# Reshaping a nanobody against an Arcicella protein

The target is a fibronectin type-III domain-containing protein from Arcicella, and the sequence used may cover only part of it.

Target sequence: MPKITILRSFKRYREDELNIKTSTIIQSLTGNPHFPTPQPSLEEINQSRIAFLDALVASRTGSKQATLYKKECRSILEKQLELLGLYVNMNCFDNEVIAQSSGFDVKKKGKPVGILSKPSNLTVVNGPVKGTLIANIDRIHRAKSYIYQITTSPITETSIWETHIISRKKMVFENLQSGTEYAIKVAAVGKEPMLVYSDVVFSYVL

Starting nanobody: QVQLQESGGGLVQPGGSLRLSCAASGTTFPPLVMGWYRQAPGKERELVASITVKGVTLYAESVEGRFTISRDNVKNTLYLQMNSLKPEDTAMYYCRDYNFGSWGQGTQVTVSS

Predicted structure:
């Protein structure tokens, strides 16, 4: 898979930006040894640029005819630039420096964020207030938040887990029943949707 | 390379008409944008009319309503119908292919009594 992308769409450029960008691309490709046979030719591109500029001047009258003519001249230039961008992409061989020498805008593909690690060192202790458990884990790099789940022991297939989503690695569970054993687990949440839960930790309240 | 050959110029009285033709050769595809320019003695070339491959036209103010540009994409031929000619239309008329920047050799139009 290519590591770079040549930006080949000019539909959102302002008219002056399109003219300037086209001129920059022509200058960058003229005499460039990495791109010896541009298609469309640089002369074809420049003549379409000139036709578009003439259409811009003519459209200052505001007539419907002049506006339609300008729009078609722009469409011709945009299609030619798109094709030139394909030529550049095929001939840059995924080399960023070579691609940037073309005058086209270049973007690198971002690396995916990895699957977050299984939380470790989950500890659960009684808090200072009766009916309170404090759960804590080691911080997980790139975690945006944490999902804590709690249920009463014993765990069965019909157990209903109460879910708590928080931005911190420490969770305080309140209003629990004294003398009851609880089961707690946690997952870190990042950019990826996949979740990996910790081992379950059991604790009696009070 | 595209080659352009103009024809149809000549001497005409004021109020008369002429039809210019420009045959394009050296390509298998119709040119995307073509136009007519003119140059009077001592003046720079000026755009008279242009037309895209889809038939969208543009005219100079001085000729609008009197001149009609058209093209035949099968024959690769560009036309200029000039009606109600005036002495100020006297010039050498050139065909241009915008896609390759080619010019024809020109055809003289002279409007005089």
């Amino acid at each position: 898979m290519p590591k770079i992308t040549i930006l080949r769409s000019f539909k959102r450029y302002r008219e002056d930006e399109l003219n300037i960008k086209t001129s920059t691309i022509i200058q960058s490709l003229t005499g460039n040894p990495h791109f010896p046979t541009p298609q469309p030719s640089l002369e074809e591109i420049n003549q379409s640029r000139i036709a578009f500029l003439d259409a811009l001047v003519a459209s200052r009258t505001g007539s419907k005819q002049a506006t339609l003519y300008k729009k078609e001249c722009r469409s011709i230039l945009e299609k030619q630039l798109e094709l030139l961008g394909l030529y550049v992409n095929m001939n840059c061989f995924d080399n960023e420096v070579i691609a940037q020498s073309s005058g086209f805008d270049v973007k690198k593909k971002g690396k995916p964020v990895g699957i977050l690690s299984k939380p470790s060192n989950l500890t659960v202790v009684n808090g200072p207030v009766k009916g309170t458990l404090i759960a804590n884990i080691d911080r997980i790099h790139r975690a945006k938040s944490y999902i804590y789940q709690i249920t009463t022991s014993p765990i069965t297939e019909t157990s209903i887990w109460e879910t708590h989503i928080i931005s911190r690695k420490k969770m305080v569970f309140e209003n629990l029943q004294s003398g009851t054993e609880y089961a707690i687990k946690v997952a870190a949440v990042g950019k990826e949707p996949m979740l990996v839960y910790s081992d379950v930790v059991f604790s009696y309240v009070l | 390379q595209v080659q352009l050959q103009e024809s149809g110029g000549g001497l005409v009285q004021p109020g008369g008409s002429l039809r210019l033709s420009c045959a394009a050769s050296g390509t298998t595809f119709p040119p995307l944008v073509m136009g007519w320019y003119r140059q009077a003695p001592g003046k720079e070339r000026e755009l008279v009319a242009s037309i895209t491959v889809k038939g969208v036209t543009l005219y100079a103010e001085s000729v609008e309503g009197r001149f009609t540009i058209s093209r035949d994409n099968v024959k690769n031929t560009l036309y200029l119908q000039m009606n109600s000619l005036k002495p100020e239309d006297t010039a050498m008329y050139y065909c241009r292919d915008y896609n390759f920047g080619s010019w024809g050799q020109g055809t003289q139009v002279t409007v005089s009594s």

The site is a helical surface between target Glu43 and Gln80. The nanobody, numbered sequentially along its chain, lays CDR2 around target Leu68, Tyr69 and Glu72. CDR3 faces the stretch from Glu44 to Asp54, and CDR1 reaches Ile76. All structures and binding effects here come from calculation rather than experiment. Each variant is built on the best design so far and compared with it, and every substitution is in the nanobody.

## p.Thr52Arg

With p.Thr52Arg in CDR2, predicted affinity decreases sharply. The threonine rests against target Tyr69 and Glu72, whereas the variant has no reliable docking arrangement. Arginine could in principle pair with that glutamate, but there is probably too little room for so long a side chain.

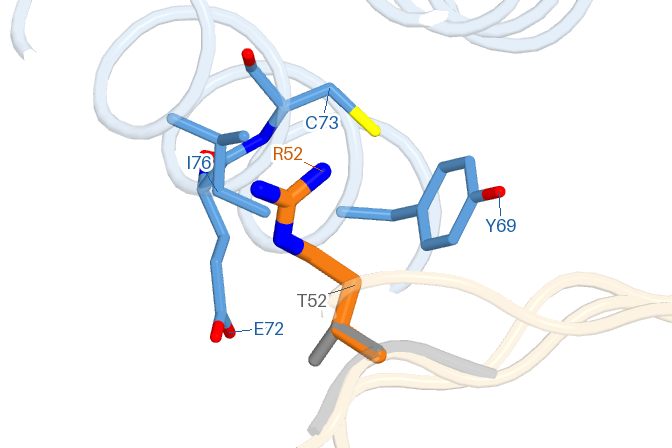
Here p.Thr52Arg is overlaid on the earlier pose near target Tyr69, Glu72 and Ile76, with the old side chain gray, the new one orange and target residues blue. These views use one predicted model apiece and draw its polar contacts as dashes; a bond that most other predictions lack is treated as absent in the text.

## p.Thr52Ile

The p.Thr52Ile variant is a much poorer predicted binder. Isoleucine keeps threonine's branching but adds bulk and drops the hydroxyl, and the complex can no longer be modelled with confidence. The fit against target Tyr69 and Glu72 may depend on small size, polarity or both.

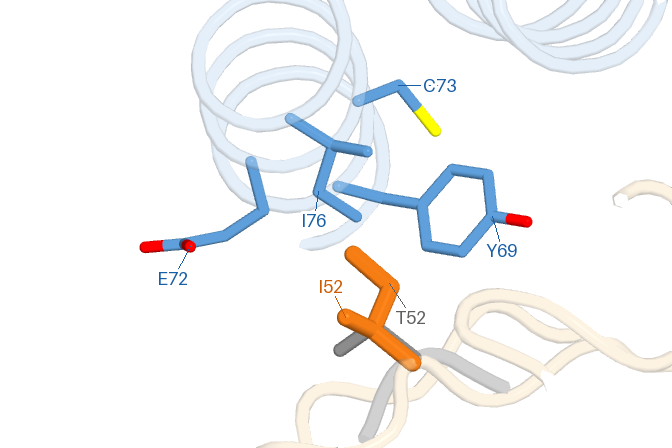
Substitution p.Thr52Ile beside target Tyr69, Glu72, Cys73 and Ile76.

## p.Tyr98Asn

In CDR3, p.Tyr98Asn is predicted to be very harmful. The tyrosine lies against target Ala51 and hydrogen-bonds to Asp54; with asparagine, no convincing pose emerges. A short amide presumably cannot match the ring's surface and reach.

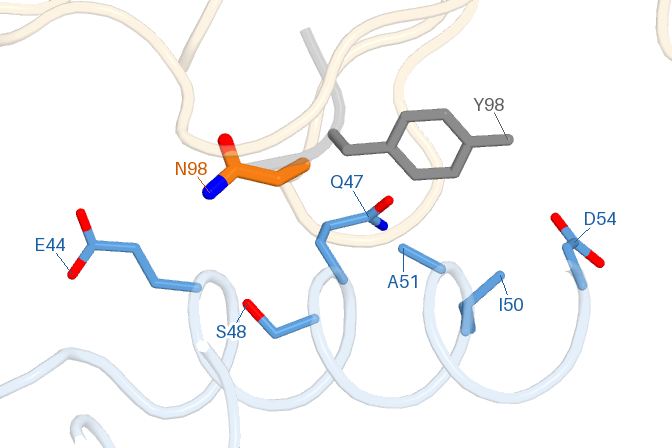
Substitution p.Tyr98Asn with target Gln47, Ile50, Ala51 and Asp54.

## p.Val33Thr

Computed binding goes down steeply with p.Val33Thr, at the edge of CDR1. The valine only grazes target Tyr69 and Ile76, yet swapping a methyl for a hydroxyl leaves the docking uncertain. Such light contacts hardly explain the loss, though a polar group may sit badly in this nonpolar setting.

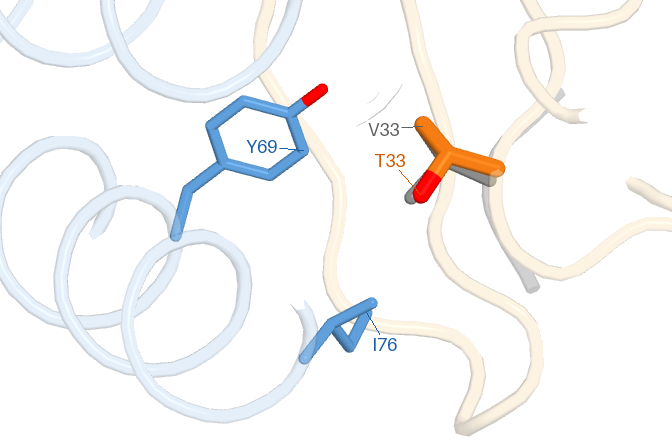
Substitution p.Val33Thr near target Tyr69 and Ile76.

## p.Leu58Tyr

The CDR2 substitution p.Leu58Tyr greatly decreases predicted affinity. Leucine nestles among target Ala58, Ala66 and Tyr69, while the tyrosine variant finds no dependable placement. A longer, rigid ring is probably too much for this hydrophobic patch.

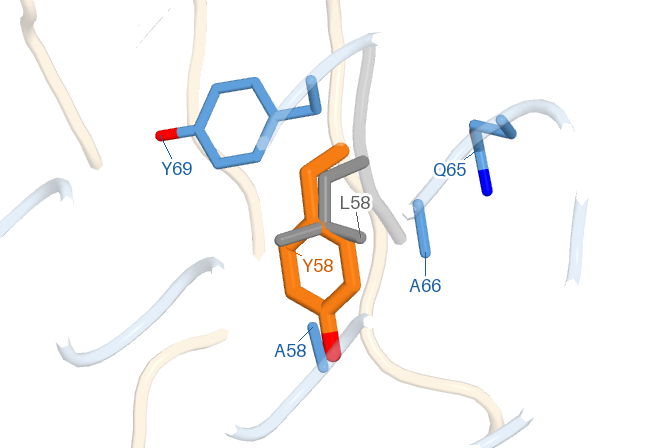
Substitution p.Leu58Tyr among target Ala58, Gln65, Ala66 and Tyr69.

## p.Val53Ile

Also in CDR2, p.Val53Ile is predicted to be harmless, with essentially no change. Neither side chain keeps in touch with the target, which probably explains the tolerance. Nanobody Tyr37 gains a hydrogen bond to target Asp54 without evident benefit, and the starting design stays in place.

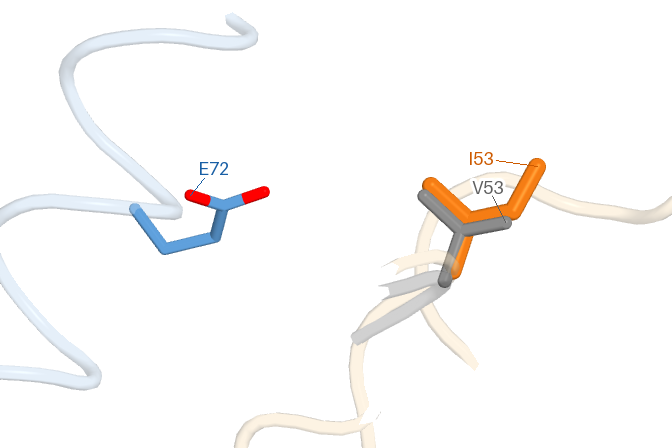
Substitution p.Val53Ile with target Glu72.

## p.Thr52Asn

With p.Thr52Asn, computed binding drops a long way. Threonine's packing against target Tyr69 and Glu72 gives way to an unresolved docking, so polarity alone is not enough. Since arginine, isoleucine and asparagine are all larger, the likeliest reading is a tight space suited to threonine's compact shape.

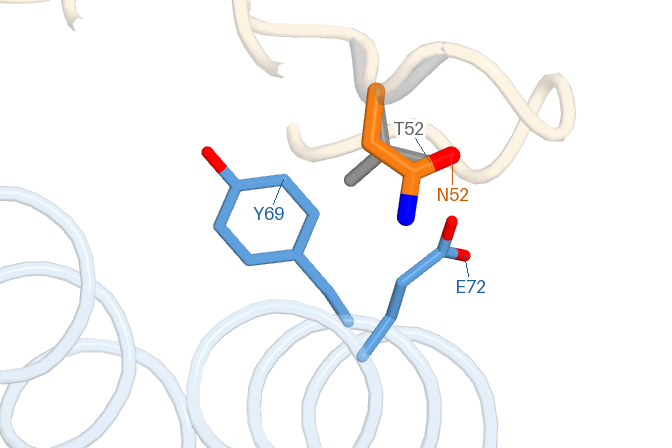
Substitution p.Thr52Asn overlaid on the earlier pose, beside target Tyr69 and Glu72.

## p.Phe100Glu

The CDR3 substitution p.Phe100Glu gives a far poorer predicted binder. Phenylalanine leans on target Glu44, but the variant cannot be placed with any certainty. Removing the ring and bringing a negative charge toward target Glu43 and Glu44 could both contribute.

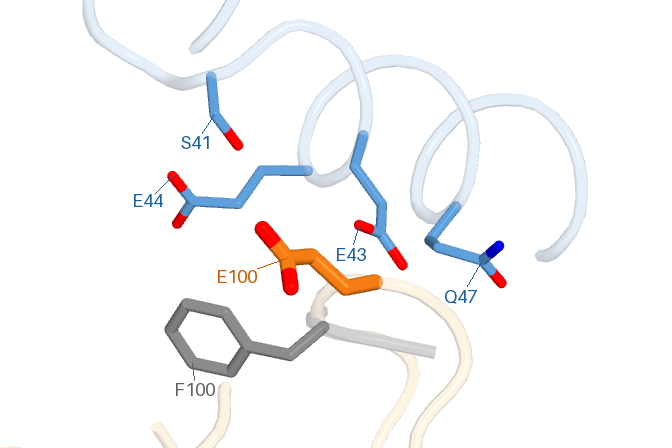
Substitution p.Phe100Glu overlaid on the earlier pose, near target Glu43, Glu44 and Gln47.

## p.Leu32Ala, p.Thr52Ile and p.Val56Ile

Together, p.Leu32Ala, p.Thr52Ile and p.Val56Ile are predicted to be severely harmful. Beforehand, Leu32 in CDR1 meets target Ile76, while Thr52 and Val56 in CDR2 share target Tyr69 and Glu72, with Val56 also reaching Leu68. Afterward there is no trustworthy pose. Because p.Thr52Ile does this alone, the variant says little about the other substitutions.

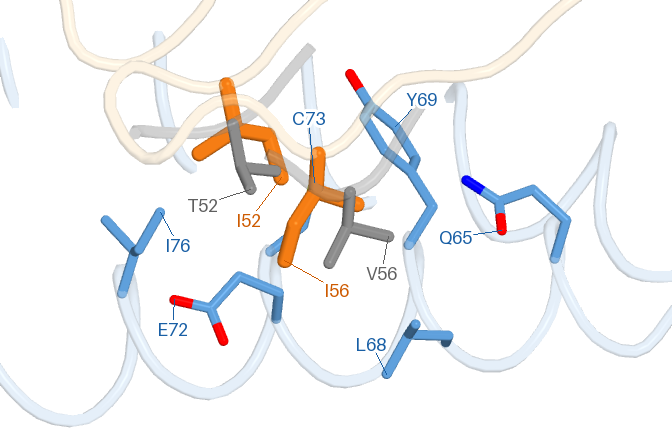
Substitutions p.Val56Ile and p.Thr52Ile with target Leu68, Tyr69, Glu72 and Ile76.

## p.Pro31Leu

With p.Pro31Leu in CDR1, predicted affinity increases greatly. Neither proline nor leucine makes a lasting target contact, so direct packing does not explain it. Elsewhere, nanobody Tyr98 now also lies against target Ile50. Releasing proline's backbone constraint may let the loops settle differently. This becomes the best design so far, and Leu31 is carried forward.

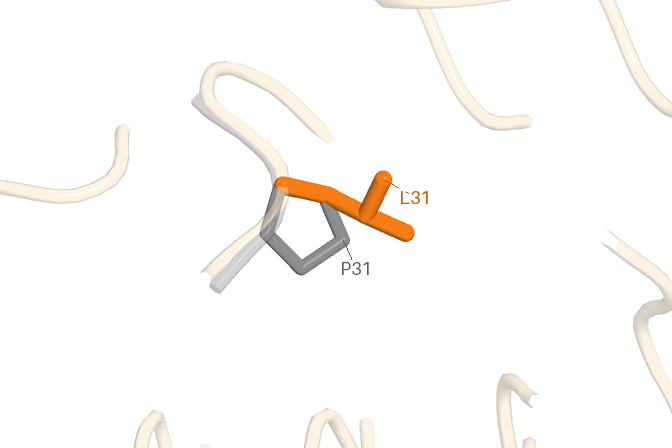
Substitution p.Pro31Leu, with no target residue near enough to draw.

## p.Val56Ser

Computed binding goes down heavily with p.Val56Ser. In the current design, this CDR2 valine covers target Leu68 and Tyr69; with serine, the docking becomes unreliable. A small polar side chain probably offers too little nonpolar surface for those partners.

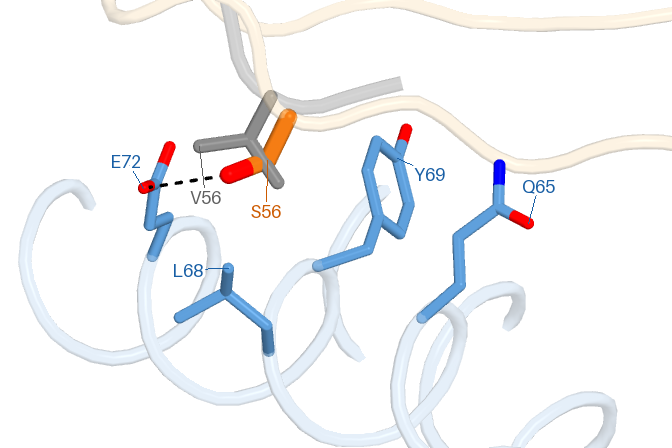
Substitution p.Val56Ser near target Gln65, Leu68, Tyr69 and Glu72.

## p.Val56Trp

The p.Val56Trp variant is a poorer predicted binder. Tryptophan retains valine's contacts with target Leu68 and Tyr69 and spreads onto Gln65 and Glu72, while the backbone of nanobody Lys54 gains a hydrogen bond to Glu72. These additions do not explain the decline. Taken with serine, the result suggests that the position favors a hydrophobic side chain of moderate size.

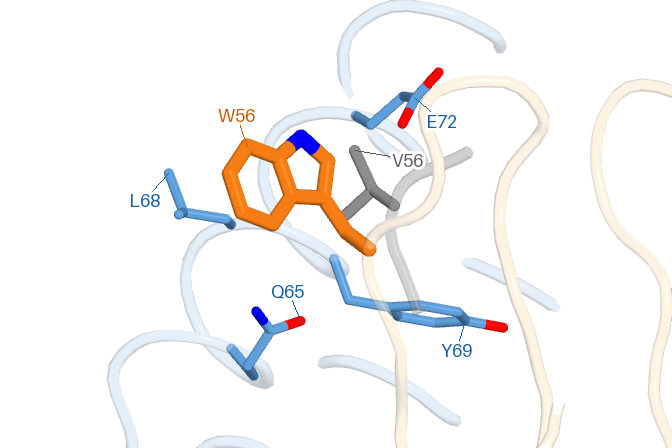
Substitution p.Val56Trp beside target Gln65, Leu68, Tyr69 and Glu72.

## p.Ser50Asp

At the base of CDR2, p.Ser50Asp is predicted to be highly harmful. Serine both touches target Tyr69 and hydrogen-bonds to it, and the variant yields no credible pose. Aspartate can accept hydrogen bonds, but burying a larger, charged group here is likely to be costly.

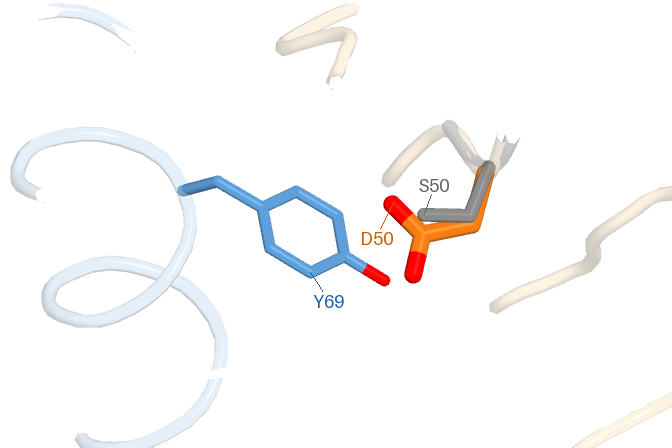
Substitution p.Ser50Asp overlaid on the earlier pose, next to target Tyr69.

## p.Phe100Tyr

Predicted affinity is about unchanged by p.Phe100Tyr. Either ring rests on target Glu44, suggesting that the aromatic surface matters and the hydroxyl adds little. Phe100 is retained.

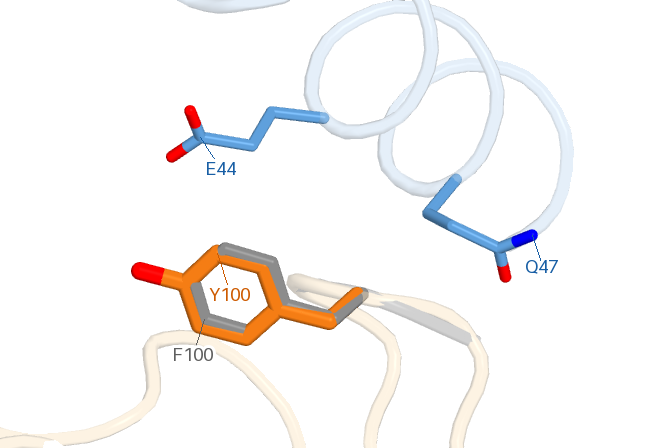
Substitution p.Phe100Tyr with target Glu44 and Gln47.

## p.Phe29Arg

In CDR1, p.Phe29Arg is predicted to be helpful. Phenylalanine has no consistent target partner, whereas arginine forms a salt bridge with target Glu44. Its long, positively charged side chain suits this acidic end of the site, which plausibly accounts for the gain. Arg29 joins Leu31 in the best design so far.

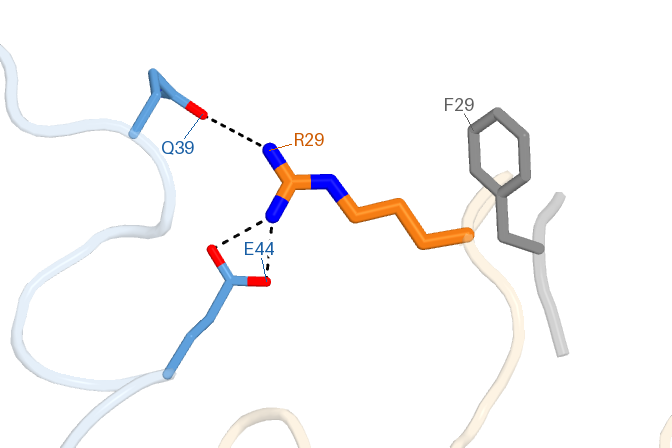
Substitution p.Phe29Arg near target Gln39 and Glu44.

## p.Val53Ile, p.Val56Ile and p.Asn99Thr

Combining p.Val53Ile, p.Val56Ile and p.Asn99Thr makes computed binding go up. Position 53 still has no steady partner. Ile56 keeps valine's hold on target Leu68 and Tyr69 and extends to Glu72. In CDR3, Asn99 brushes target Glu43, Glu44 and Gln47, and Thr99 brushes just Glu44 and Gln47.

A slightly larger aliphatic group at position 56 fits the earlier pattern, and p.Val53Ile alone was neutral in the starting design, but no substitution can be credited individually. All three are carried forward.

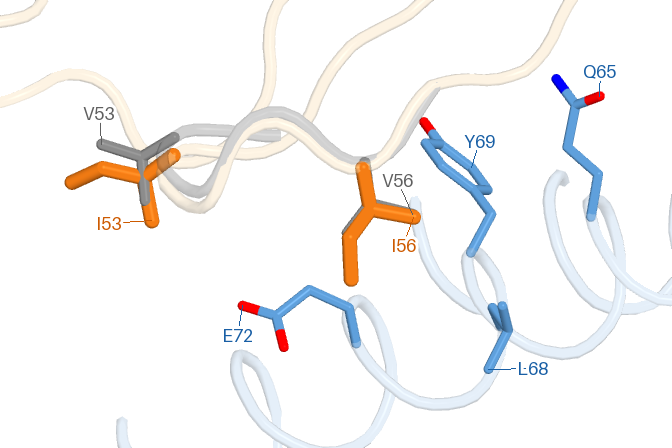
Substitutions p.Val56Ile and p.Val53Ile with target Gln65, Leu68, Tyr69 and Glu72.

## p.Leu32Ile, p.Thr57Ser and p.Tyr98Phe

The variant carrying p.Leu32Ile, p.Thr57Ser and p.Tyr98Phe is a poorer predicted binder. Ile32 still meets target Ile76, and Ser57 preserves the CDR2 backbone hydrogen bond to target Gln65. Phe98 stays on target Ala51 but loses tyrosine's contact with Ile50 and its hydrogen bond to Asp54.

Nanobody Arg96, by now salt-bridged to target Asp54, loses that pairing, and Phe100 comes away from target Glu44. The missing tyrosine hydroxyl is a reasonable suspect, although this combination does not isolate it.

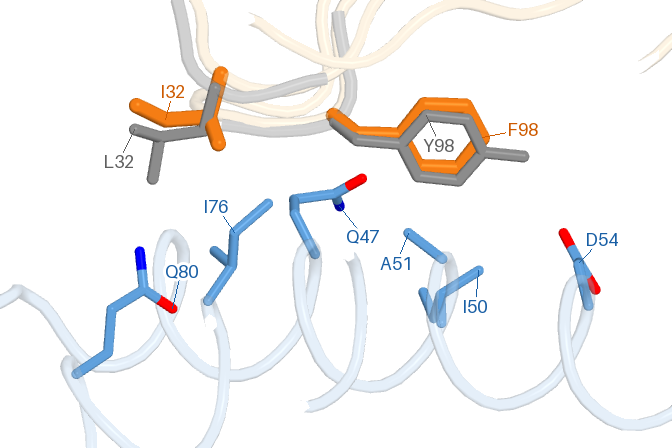
Substitutions p.Tyr98Phe and p.Leu32Ile with target Ile50, Ala51, Asp54 and Ile76.

## p.Tyr98Asp

With p.Tyr98Asp, predicted affinity decreases substantially. Aspartate still touches target Ala51, but the Ile50 packing and Asp54 hydrogen bond disappear. Nanobody Arg96 trades its salt bridge with target Asp54 for a hydrogen bond to Gln47. Charge repulsion may contribute, but neutral asparagine also fared badly, so the shared problem is probably the loss of tyrosine's ring and far-reaching hydroxyl.

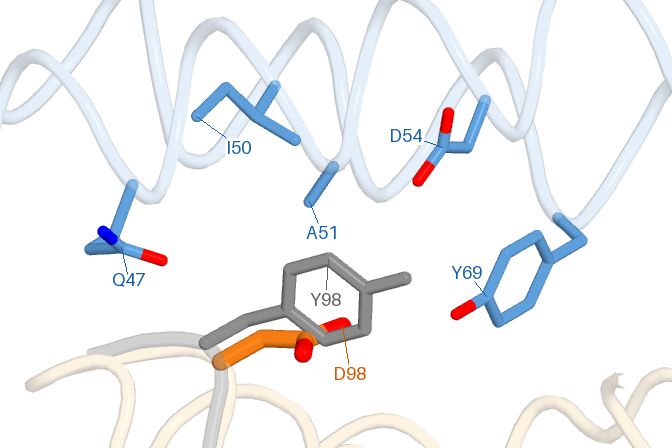
Substitution p.Tyr98Asp among target Gln47, Ile50, Ala51 and Asp54.

## The resulting design

The best design overall carries p.Phe29Arg, p.Pro31Leu, p.Val53Ile, p.Val56Ile and p.Asn99Thr. It is a far better predicted binder than the starting nanobody, and its interface is modelled with confidence.

Final nanobody: QVQLQESGGGLVQPGGSLRLSCAASGTTRPLLVMGWYRQAPGKERELVASITIKGITLYAESVEGRFTISRDNVKNTLYLQMNSLKPEDTAMYYCRDYTFGSWGQGTQVTVSS

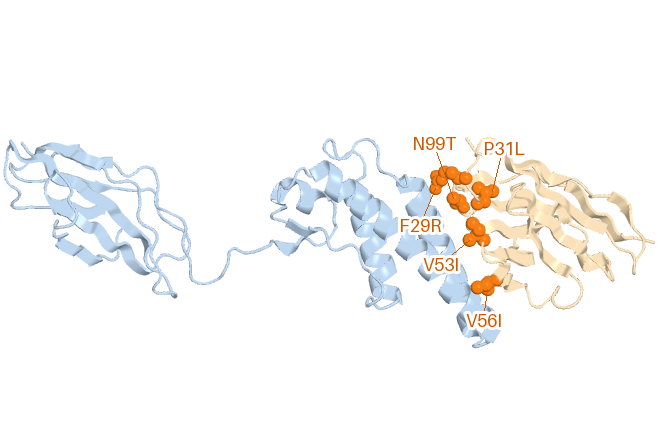
The whole final complex, with the target pale blue, the nanobody pale orange and side chains that differ from the start as orange spheres.

## What this target wants from a binder

Around target Tyr69, the predictions favor a closely fitted CDR2: small, hydrogen-bonding Ser50, compact Thr52, a medium aliphatic residue at position 56, and Leu58 against target Ala58 and Ala66. In support, nanobody Lys54 rests on target Glu72, the backbone at position 57 bonds to target Gln65, and Leu32 covers target Ile76.

Along the stretch from target Glu44 to Asp54, they favor rings and positive charges. Nanobody Tyr98 covers target Ile50 and Ala51 and joins Arg96 in engaging Asp54, while Arg29 and an aromatic residue at position 100 meet target Glu44. Leucine is also preferred to proline at position 31, apparently for indirect reasons.

The predictions argue against extra bulk at nanobody positions 52 and 58, serine or tryptophan at 56, threonine at 33, short side chains at 98, and acidic residues at 50, 98 or 100.